Side-chain choices in a minibinder against SarZ

The binding site on SarZ, a helix-turn-helix transcriptional regulator from Bacillota, posed a problem of mixed chemistry. Its helices displayed aliphatic and aromatic side chains among charges, amides and hydroxyl groups. A binder covering such a surface can gain by burying nonpolar atoms, but it pays for each polar group that it removes from water and leaves without a partner.

The target sequence was: MNISMYTYQKQIERIYRKLNHRSTDFLRPYYEKYQISELQYRVLSHIQEHTACTIGACAKALQQDAGNMSATCKKLEKLGYIFRKRSVSDERVVLLYPTESGKACIHTIHDAMYQHYQKQWNHYNDKDKELIVNGLQKLEQFIEMINEKEDPHE

The starting design, a 71-residue minibinder, was: MSDKFLAPYEKKSKHSKNVFGLLFRVFVKLRKLFKKIFKASGDEGEDSKGFLADMDRFAFFFGILAVKLDS

The two are predicted to dock like this:
């Protein structure tokens, strides 16, 4: 193992890319079942958490352009997961609401996520669980030290 | 920004004692670290932005799991 700071950065980056590539593969059947993409799931989840949000606010929160967000919301509405209403106080403002079907979709996906990760976590014995937790805590401390002491943004 | 997207989960997950709360906090901090690294090296292209967005998605899942496990 190269001990340079840059080498550790690249190794952590590579590990994370492998995890991210496969970390949500188990959700693919649920996305297919509900006819949504991962982005559409995140949009629907956001609308459920922030009901009556505008398309613009949702686009900003999810770092999407307004046109892409509008198209995404039209798809979710066609699927019956959200509905749109003009604001009573300002007809130029369109507000987004989850339907009961949209809420059920999100609940099902979140339950699947919980069951999957809990099952994998319970696969480890207590010793391995402690090693993982201790390693994560040490990594957290290391990152905090770098961010507090070595921040070059003076 | 991405910080606003995660803020509701960060607030609730900040004090969570379960493993998903720890994972959430670690990955949020890693995301901040990588953002600083990419900025300092001038690496602000689409690949770096995609990497940071993927980190946000990963942290988002752990934040949801941390809150759900605490309930």
């Amino acid at each position: 193992m190269n001990i340079s700071m840059y080498t550790y950065q690249k190794q952590i980056e590579r590990i994370y890319r492998k995890l991210n590539h496969r970390s949500t593969d188990f959700l693919r059947p649920y996305y297919e079942k509900y006819q949504i993409s991962e982005l559409q799931y995140r949009v629907l989840s956001h609308i459920q958490e922030h009901t009556a949000c505008t398309i613009g606010a949702c686009a900003k929160a999810l770092q999407q352009d307004a046109g892409n967000m509008s198209a995404t919301c039209k798809k979710l509405e066609k699927l019956g997961y959200i509905f749109r209403k003009r604001s009573v106080s300002d007809e130029r403002v369109v507000l987004l609401y989850p339907t009961e079907s949209g809420k059920a979709c999100i609940h099902t996906i979140h339950d699947a996520m919980y069951q999957h990760y809990q099952k994998q976590w319970n696969h480890y014995n207590d010793k391995d669980k402690e090693l993982i937790v201790n390693g994560l805590q040490k990594l957290e401390q290391f990152i905090e030290m770098i961010n507090e002491k070595e921040d070059p943004h003076e | 920004m991405s910080d606003k997207f995660l803020a509701p989960y960060e607030k609730k997950s900040k004090h969570s004692k379960n493993v998903f709360g720890l994972l959430f906090r670690v990955f949020v901090k890693l995301r901040k670290l990588f953002k600083k690294i990419f900025k300092a090296s001038g690496d602000e292209g689409e690949d770096s932005k995609g990497f940071l967005a993927d980190m946000d998605r990963f942290a988002f899942f752990f934040g949801i799991l941390a809150v759900k496990l605490d309930s």

All structures and changes in binding described here were computed, and none was tested in the laboratory.

The binder made most of its contacts through its second and third helices. Helix 2 lay against target Trp121, Leu136, Leu139 and Ile143 and continued toward Ile12 and Glu13. Helix 3 ran from target Tyr16 and Asn20 to Met113, Tyr114 and Tyr117, while helix 1 touched target His50 and Leu62. Each trial applied one or two mutations to the baseline, meaning the best design up to that point.

Trial 1, F34I+F51L, scored below the starting design. Binder Phe34 in helix 2 had rested against target Ile12 and Glu13, and binder Phe51 in helix 3 against target Glu13, Tyr16 and Arg17. The variant could not be placed reliably on the target, so its contacts were unknown. Shrinking both side chains may have removed too much packing from one region, but neither mutation could be blamed individually. The starting design remained the baseline.

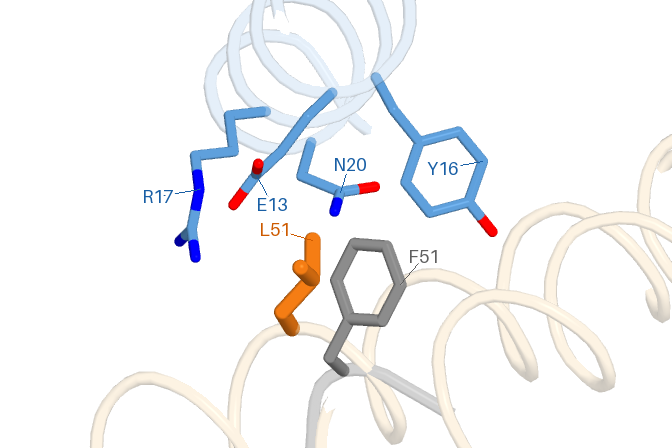
F51L is shown near target Glu13, Tyr16, Arg17 and Asn20, with the old side chain in gray, the new one in orange and target residues in blue. Dashes in these pictures mark polar contacts in a single prediction; the description keeps to bonds found in a majority of the models.

In trial 2, R57N left predicted binding about the same. Arg57, in binder helix 3, had formed a salt bridge with target Glu38 while lying close to the like charge of target Arg42. Asparagine gave up the bridge and hydrogen-bonded to Arg42 instead. The lost attraction was plausibly offset by the new bond and the relief of repulsion. The mutation was not kept.

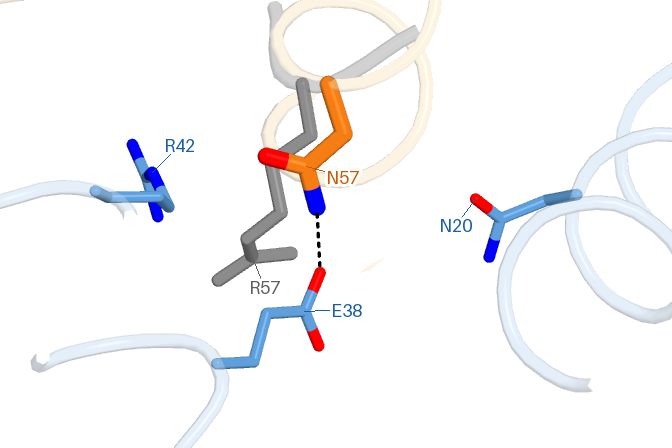
R57N is shown with target Asn20, Glu38 and Arg42.

Trial 3, L23Q+E44D, was predicted to be harmless but brought no gain. Glutamine at position 23 of helix 2 touched target Leu136 as leucine had, and binder residue 44, in a loop, had no lasting contact in either form. The backbone hydrogen bonds from binder Asp54 and Met55 to target Tyr16 disappeared without an evident net cost. The baseline was unchanged.

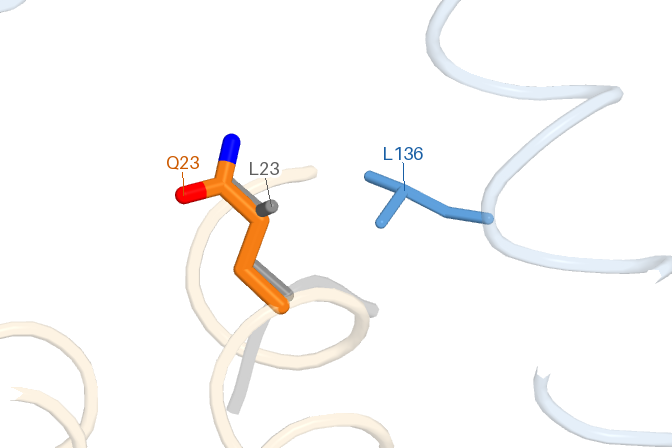
L23Q is shown beside target Leu136.

K39R, in trial 4, scored level with the baseline and was set aside. Neither lysine nor arginine at this helix 2 position engaged the target steadily, and the exchange preserved the positive charge, which probably explained the lack of effect.

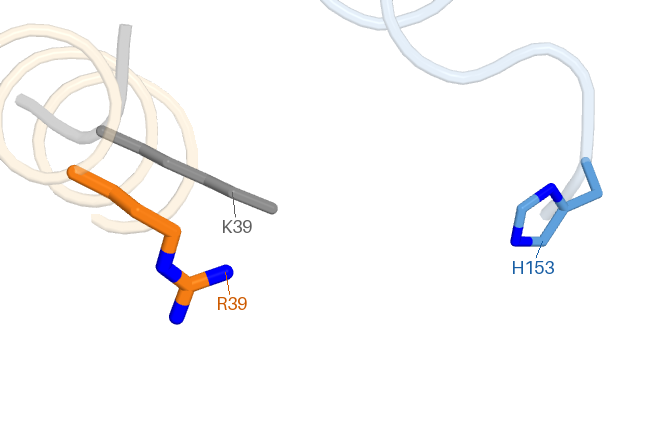
K39R is shown with target His153.

Trial 5 combined L33Q+F61L, and the prediction again changed little. In helix 2, Leu33 had contacted target Ile143, whereas glutamine leaned on target Ile146. In helix 3, Phe61 had spanned target Thr24 and Met113, whereas leucine reached only Met113. The salt bridge from binder Arg57 to target Glu38 was also lost. Neither original side chain appeared indispensable, but the pair offered no advantage and was dropped.

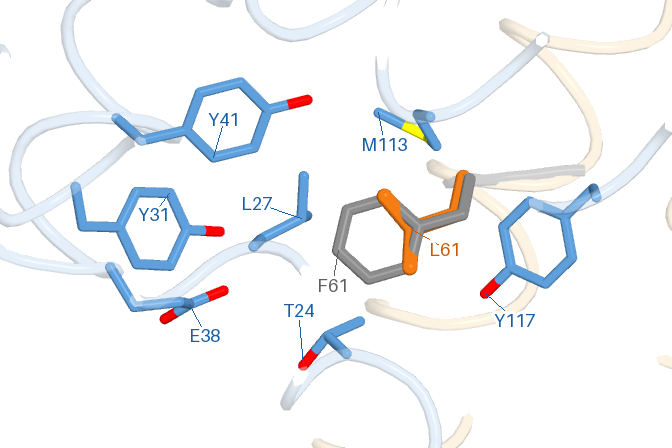
F61L is shown among target residues including Thr24, Met113 and Tyr117.

In trial 6, F61H was predicted to stabilize the complex. Histidine preserved the contacts of phenylalanine with target Thr24 and Met113, and it both touched and hydrogen-bonded to target Tyr117. A flat ring bearing polar nitrogens seemed to suit a site where hydroxyl groups bordered nonpolar surface. Elsewhere, binder Phe27 and Leu30 gained contact with target Leu19 and Tyr16, respectively, while the backbone hydrogen bonds to Tyr16 were lost. This variant became the baseline.

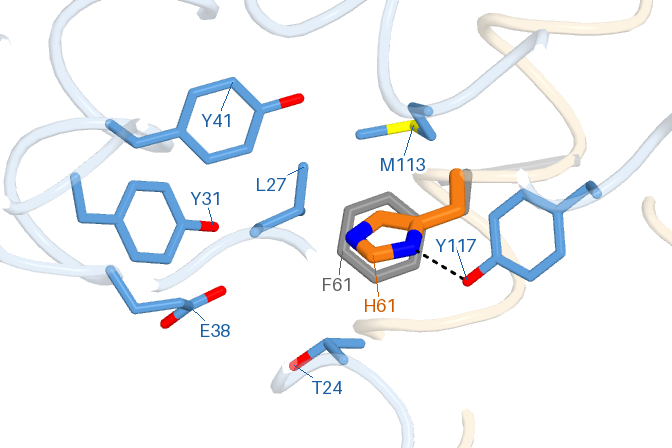
F61H is shown with its target surroundings, including Thr24, Met113 and Tyr117.

Trial 7, F27T+F38H, came out ahead in the prediction. Both mutations replaced a phenylalanine in helix 2 with a polar residue. Binder Phe27 had lain against target Tyr16 and Leu19; threonine let go of Leu19 but stayed against Tyr16 and formed a hydrogen bond with it. Binder Phe38 had touched target Glu13, to which histidine now hydrogen-bonded. Each change gave a polar target group a partner that a phenyl ring could not supply, a likely source of the gain, although their shares could not be separated. Both were carried forward.

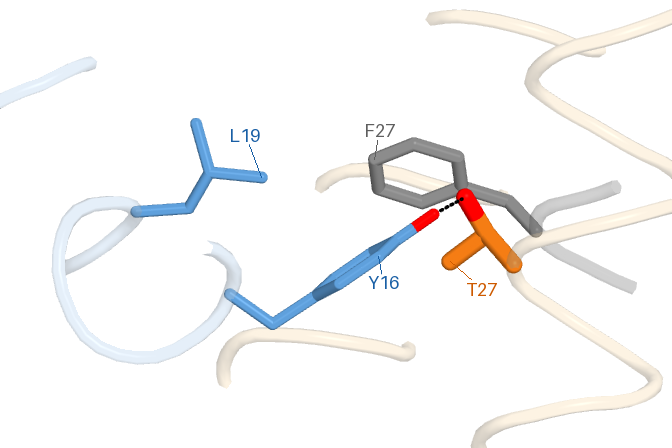
F27T is shown next to target Tyr16 and Leu19.

With K29H in trial 8, predicted binding was essentially unchanged. Lys29, in binder helix 2, had formed salt bridges with target Glu140 and Glu144, while histidine retained only the contact with target Ile143. Surface salt bridges often contribute little because water competes for both charges, and that may have applied here. Lysine was retained.

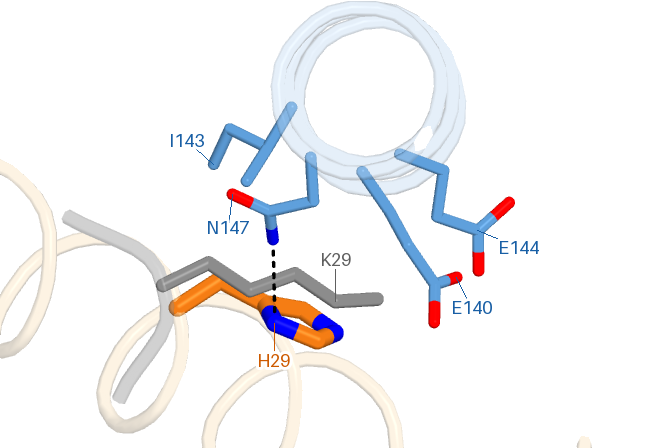
K29H is shown with target Glu140, Ile143, Glu144 and Asn147.

Trial 9, K68N, scored neither above nor below the baseline to any clear degree. Near the end of binder helix 3, Lys68 had paired with target Asp111, whereas the shorter asparagine only grazed target His110. This salt bridge also appeared dispensable, but the mutation was not adopted.

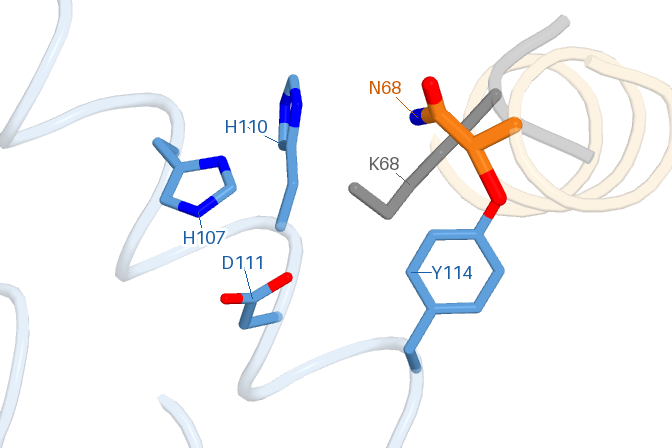
K68N is shown with target His107, His110, Asp111 and Tyr114.

Predicted binding was stronger with F58I in trial 10. In the middle of binder helix 3, Phe58 had contacted target Leu19, Ser23 and Thr24. Isoleucine settled against target Tyr16, Leu19 and Asn20 instead. Binder His61 also left target Thr24 and switched its hydrogen bond from Tyr117 to Ser23. The smaller, branched side chain may have fitted the target helix more closely while freeing Ser23 for the histidine, an example of one mutation changing what a neighbor can do. F58I joined the baseline.

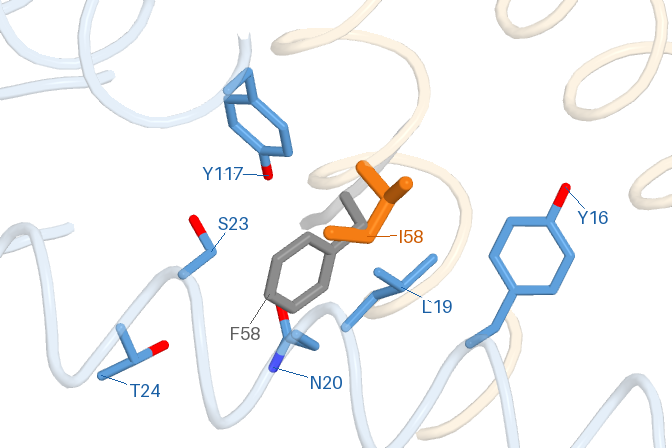
F58I is shown among target residues including Tyr16, Leu19, Asn20 and Ser23.

Trial 11, F51L+L69A, scored above the baseline. The mutations trimmed side chains toward opposite ends of helix 3. Leucine at position 51 kept the contact with target Glu13 but lost that with Arg17, and alanine at 69 still reached target Tyr114. Binder Phe5 gained a contact with target Arg42. These small changes did not clearly explain the improvement, and both mutations were kept. F51L had also been part of the unfavorable pair in trial 1, which suggested either that F34I had caused that loss or that the intervening mutations had changed what position 51 needed.

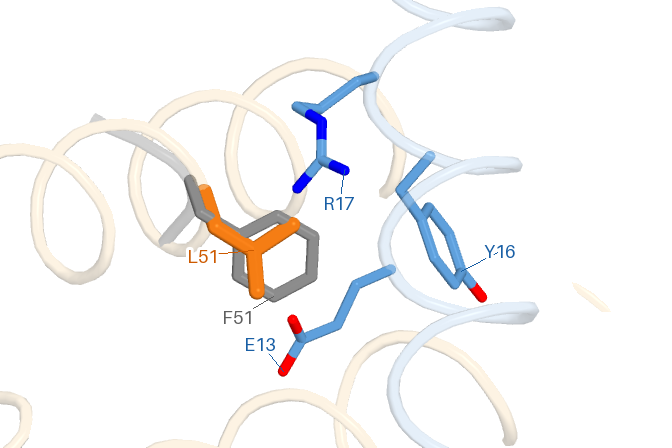
F51L is shown against target Glu13, Tyr16 and Arg17.

In trial 12, T27N+D54T was predicted to destabilize the complex. Asparagine at binder position 27 maintained both the packing and the hydrogen bond with target Tyr16. In helix 3, however, threonine touched target Asn20 without the hydrogen bond that binder Asp54 had made. Binder Ile58 also lost contact with Asn20, and binder Phe5 and Phe60 with target Arg42 and Ser45, respectively. Loosening around Asn20 was a reasonable explanation, although a cost from T27N could not be excluded. The pair was rejected.

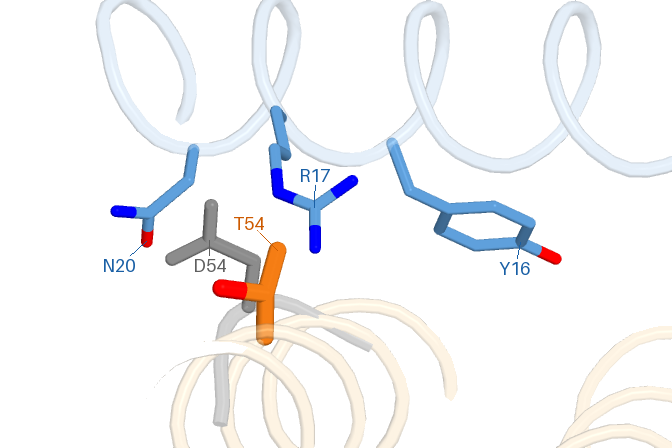
D54T is shown with target Tyr16, Arg17 and Asn20.

D54H alone, in trial 13, was predicted to be harmless. Like aspartate, histidine lay against target Asn20 and hydrogen-bonded to it, and it also reached target Arg17. Together with the preceding trial, this suggested that the hydrogen bond mattered more at binder position 54 than the negative charge did. Aspartate stayed in the baseline.

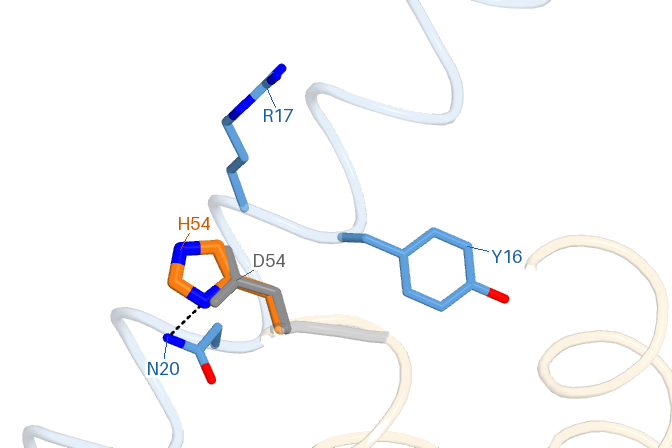
D54H is shown near target Tyr16, Arg17 and Asn20.

Trial 14, V19I, came out even in the prediction. At this position early in helix 2, valine and isoleucine both rested on target Trp121. The extra carbon found no new partner, and a contact gained between binder Leu30 and target Leu139 brought no apparent benefit. Valine was retained.

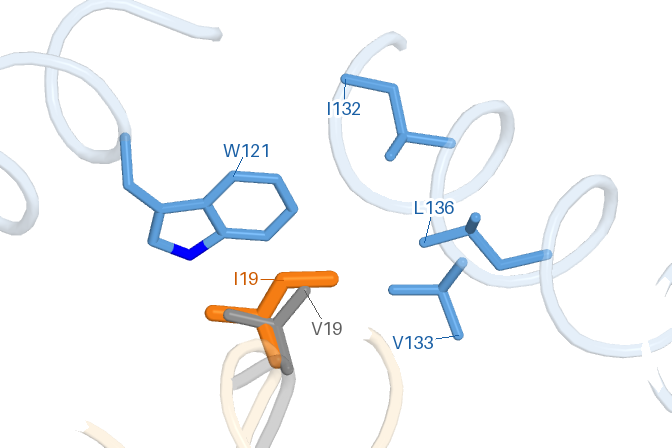
V19I is shown with target Trp121, Ile132, Val133 and Leu136.

Predicted binding was far weaker in trial 15, with T27L+I58F. Leucine at binder position 27 still touched target Tyr16 but could not hydrogen-bond to it through its side chain. Phenylalanine at 58 contacted target Tyr16 and Ser23, giving up Leu19 and Asn20, and binder His61 lost its hydrogen bond to Ser23. New interactions elsewhere, including a salt bridge from binder Asp47 to target Arg17, did not compensate. The larger nonpolar side chains probably covered target hydroxyl groups while depriving them of partners. This reading agreed with trials 7 and 10, although the large loss could not be divided between the mutations. Neither was kept.

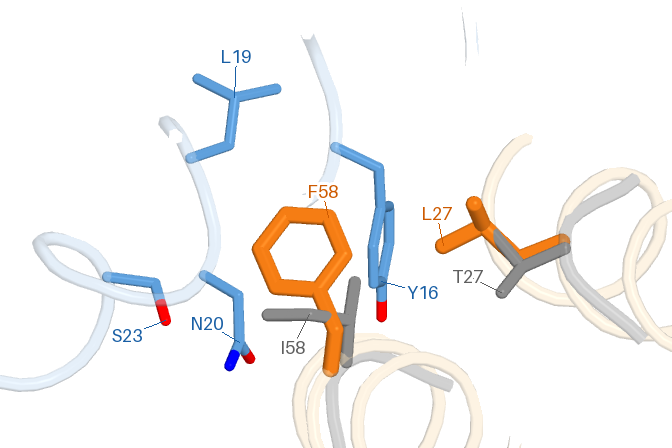
T27L+I58F is shown with target Tyr16, Leu19, Asn20 and Ser23.

K68Q, in trial 16, scored about the same as the baseline. Binder Lys68 had lain along target His110, Asp111 and Tyr114, with a salt bridge to Asp111, and glutamine kept only the Tyr114 contact. As with asparagine earlier, removing the charge had little predicted effect. The baseline kept its lysine.

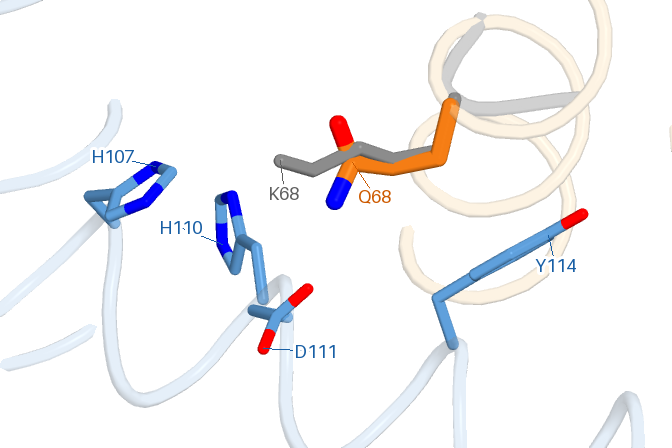
K68Q is shown beside target His107, His110, Asp111 and Tyr114.

In trial 17, I64P was predicted to be harmful. Proline touched target His110 as isoleucine had, but nearby binder Lys68 lost its contact with that residue, and binder Phe5 parted from target His46. Proline lacks the amide hydrogen needed for helical hydrogen bonding, so the penalty more likely arose from strain in helix 3 than from the side-chain contact itself. The mutation was discarded.

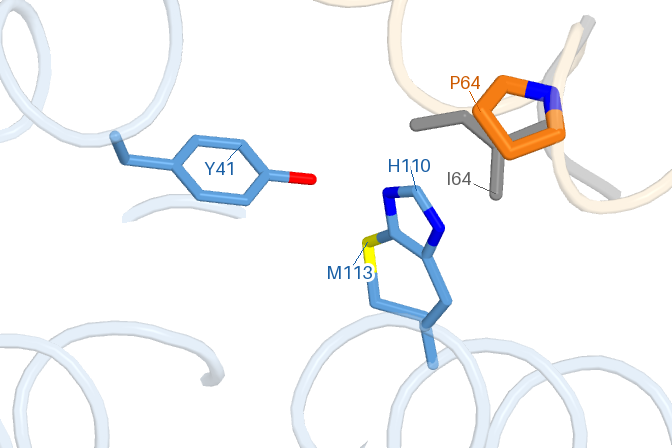
I64P is shown with target Tyr41, His110 and Met113.

Trial 18, V26M, made no appreciable difference to predicted binding. Val26, in binder helix 2, had contacted target Leu136, Leu139 and Glu140. Methionine held on to the leucines only, and binder Lys29 lost contact with target Ile143. The hydrophobic patch seemed to accept a longer, flexible side chain without rewarding it, and valine remained.

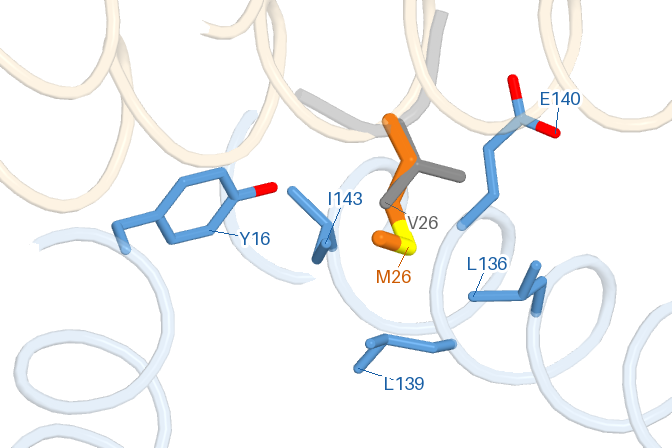
V26M is shown among target residues including Leu136, Leu139 and Glu140.

In trial 19, I37F scored level with the baseline. Ile37, late in binder helix 2, had touched target Gln9, and phenylalanine extended to target Met1 and Met5 as well. The added contacts lay near the end of the target chain, where mobility may have limited their value. The mutation was not carried forward.

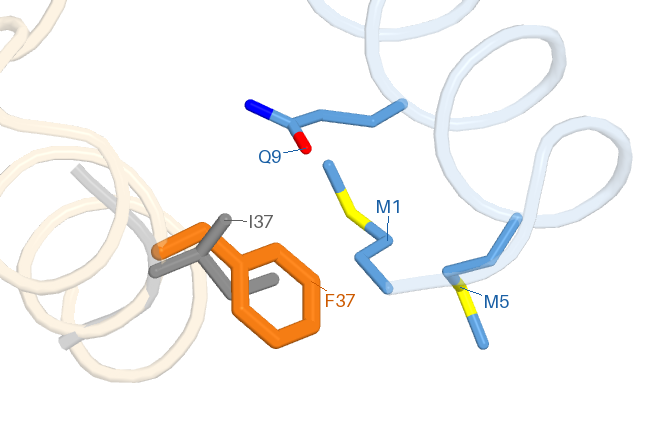
I37F is shown with target Met1, Met5 and Gln9.

The best design overall was the baseline established in trial 11, carrying F27T+F38H+F51L+F58I+F61H+L69A. It scored far above the starting design, and its interface was modeled with confidence.

Its sequence was: MSDKFLAPYEKKSKHSKNVFGLLFRVTVKLRKLFKKIHKASGDEGEDSKGLLADMDRIAFHFGILAVKADS

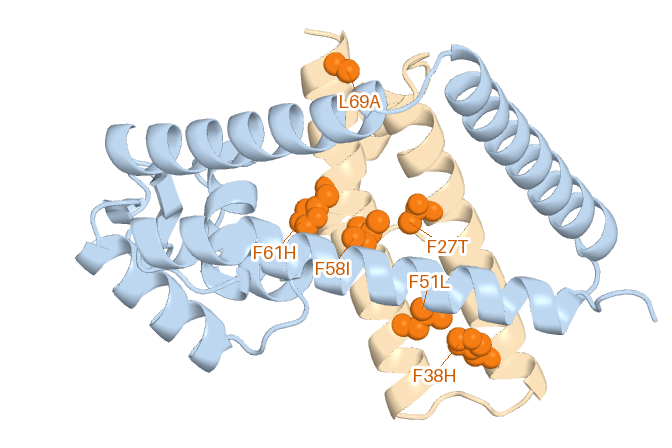
The whole final complex is shown with the target in pale blue, the binder in pale orange and the side chains that differ from the start as orange spheres.

Taken together, the predictions favored a binder that combined compact packing with hydrogen bonds along the target helix from Glu13 to Ser23. The clearest preferences, each isolated by a single mutation, were histidine over phenylalanine at binder position 61 and isoleucine over phenylalanine at 58. Paired mutations supported a small hydroxyl-bearing residue at 27 facing target Tyr16, together with histidine at 38 facing target Glu13, and likewise leucine at 51 together with alanine at 69. Position 54 accepted aspartate or histidine, both of which hydrogen-bonded to target Asn20.

Around this region, the favored design kept a broad nonpolar surface, with binder Val19 on target Trp121, binder Leu22 and Val26 around target Leu136, binder Phe34 on target Ile12, and binder Phe20 and Leu65 on target Tyr117. Larger side chains at 19, 26 and 37 added no predicted benefit, and the salt bridges from 29, 57 and 68 could each be given up. The predictions disfavored proline at 64 within helix 3, the joint shrinking of 34 and 51, and the pairing of asparagine at 27 with threonine at 54. Above all, they disfavored bulky nonpolar residues at 27 and 58 together, where the target's Tyr16 and Ser23 appeared to need hydrogen-bonding partners.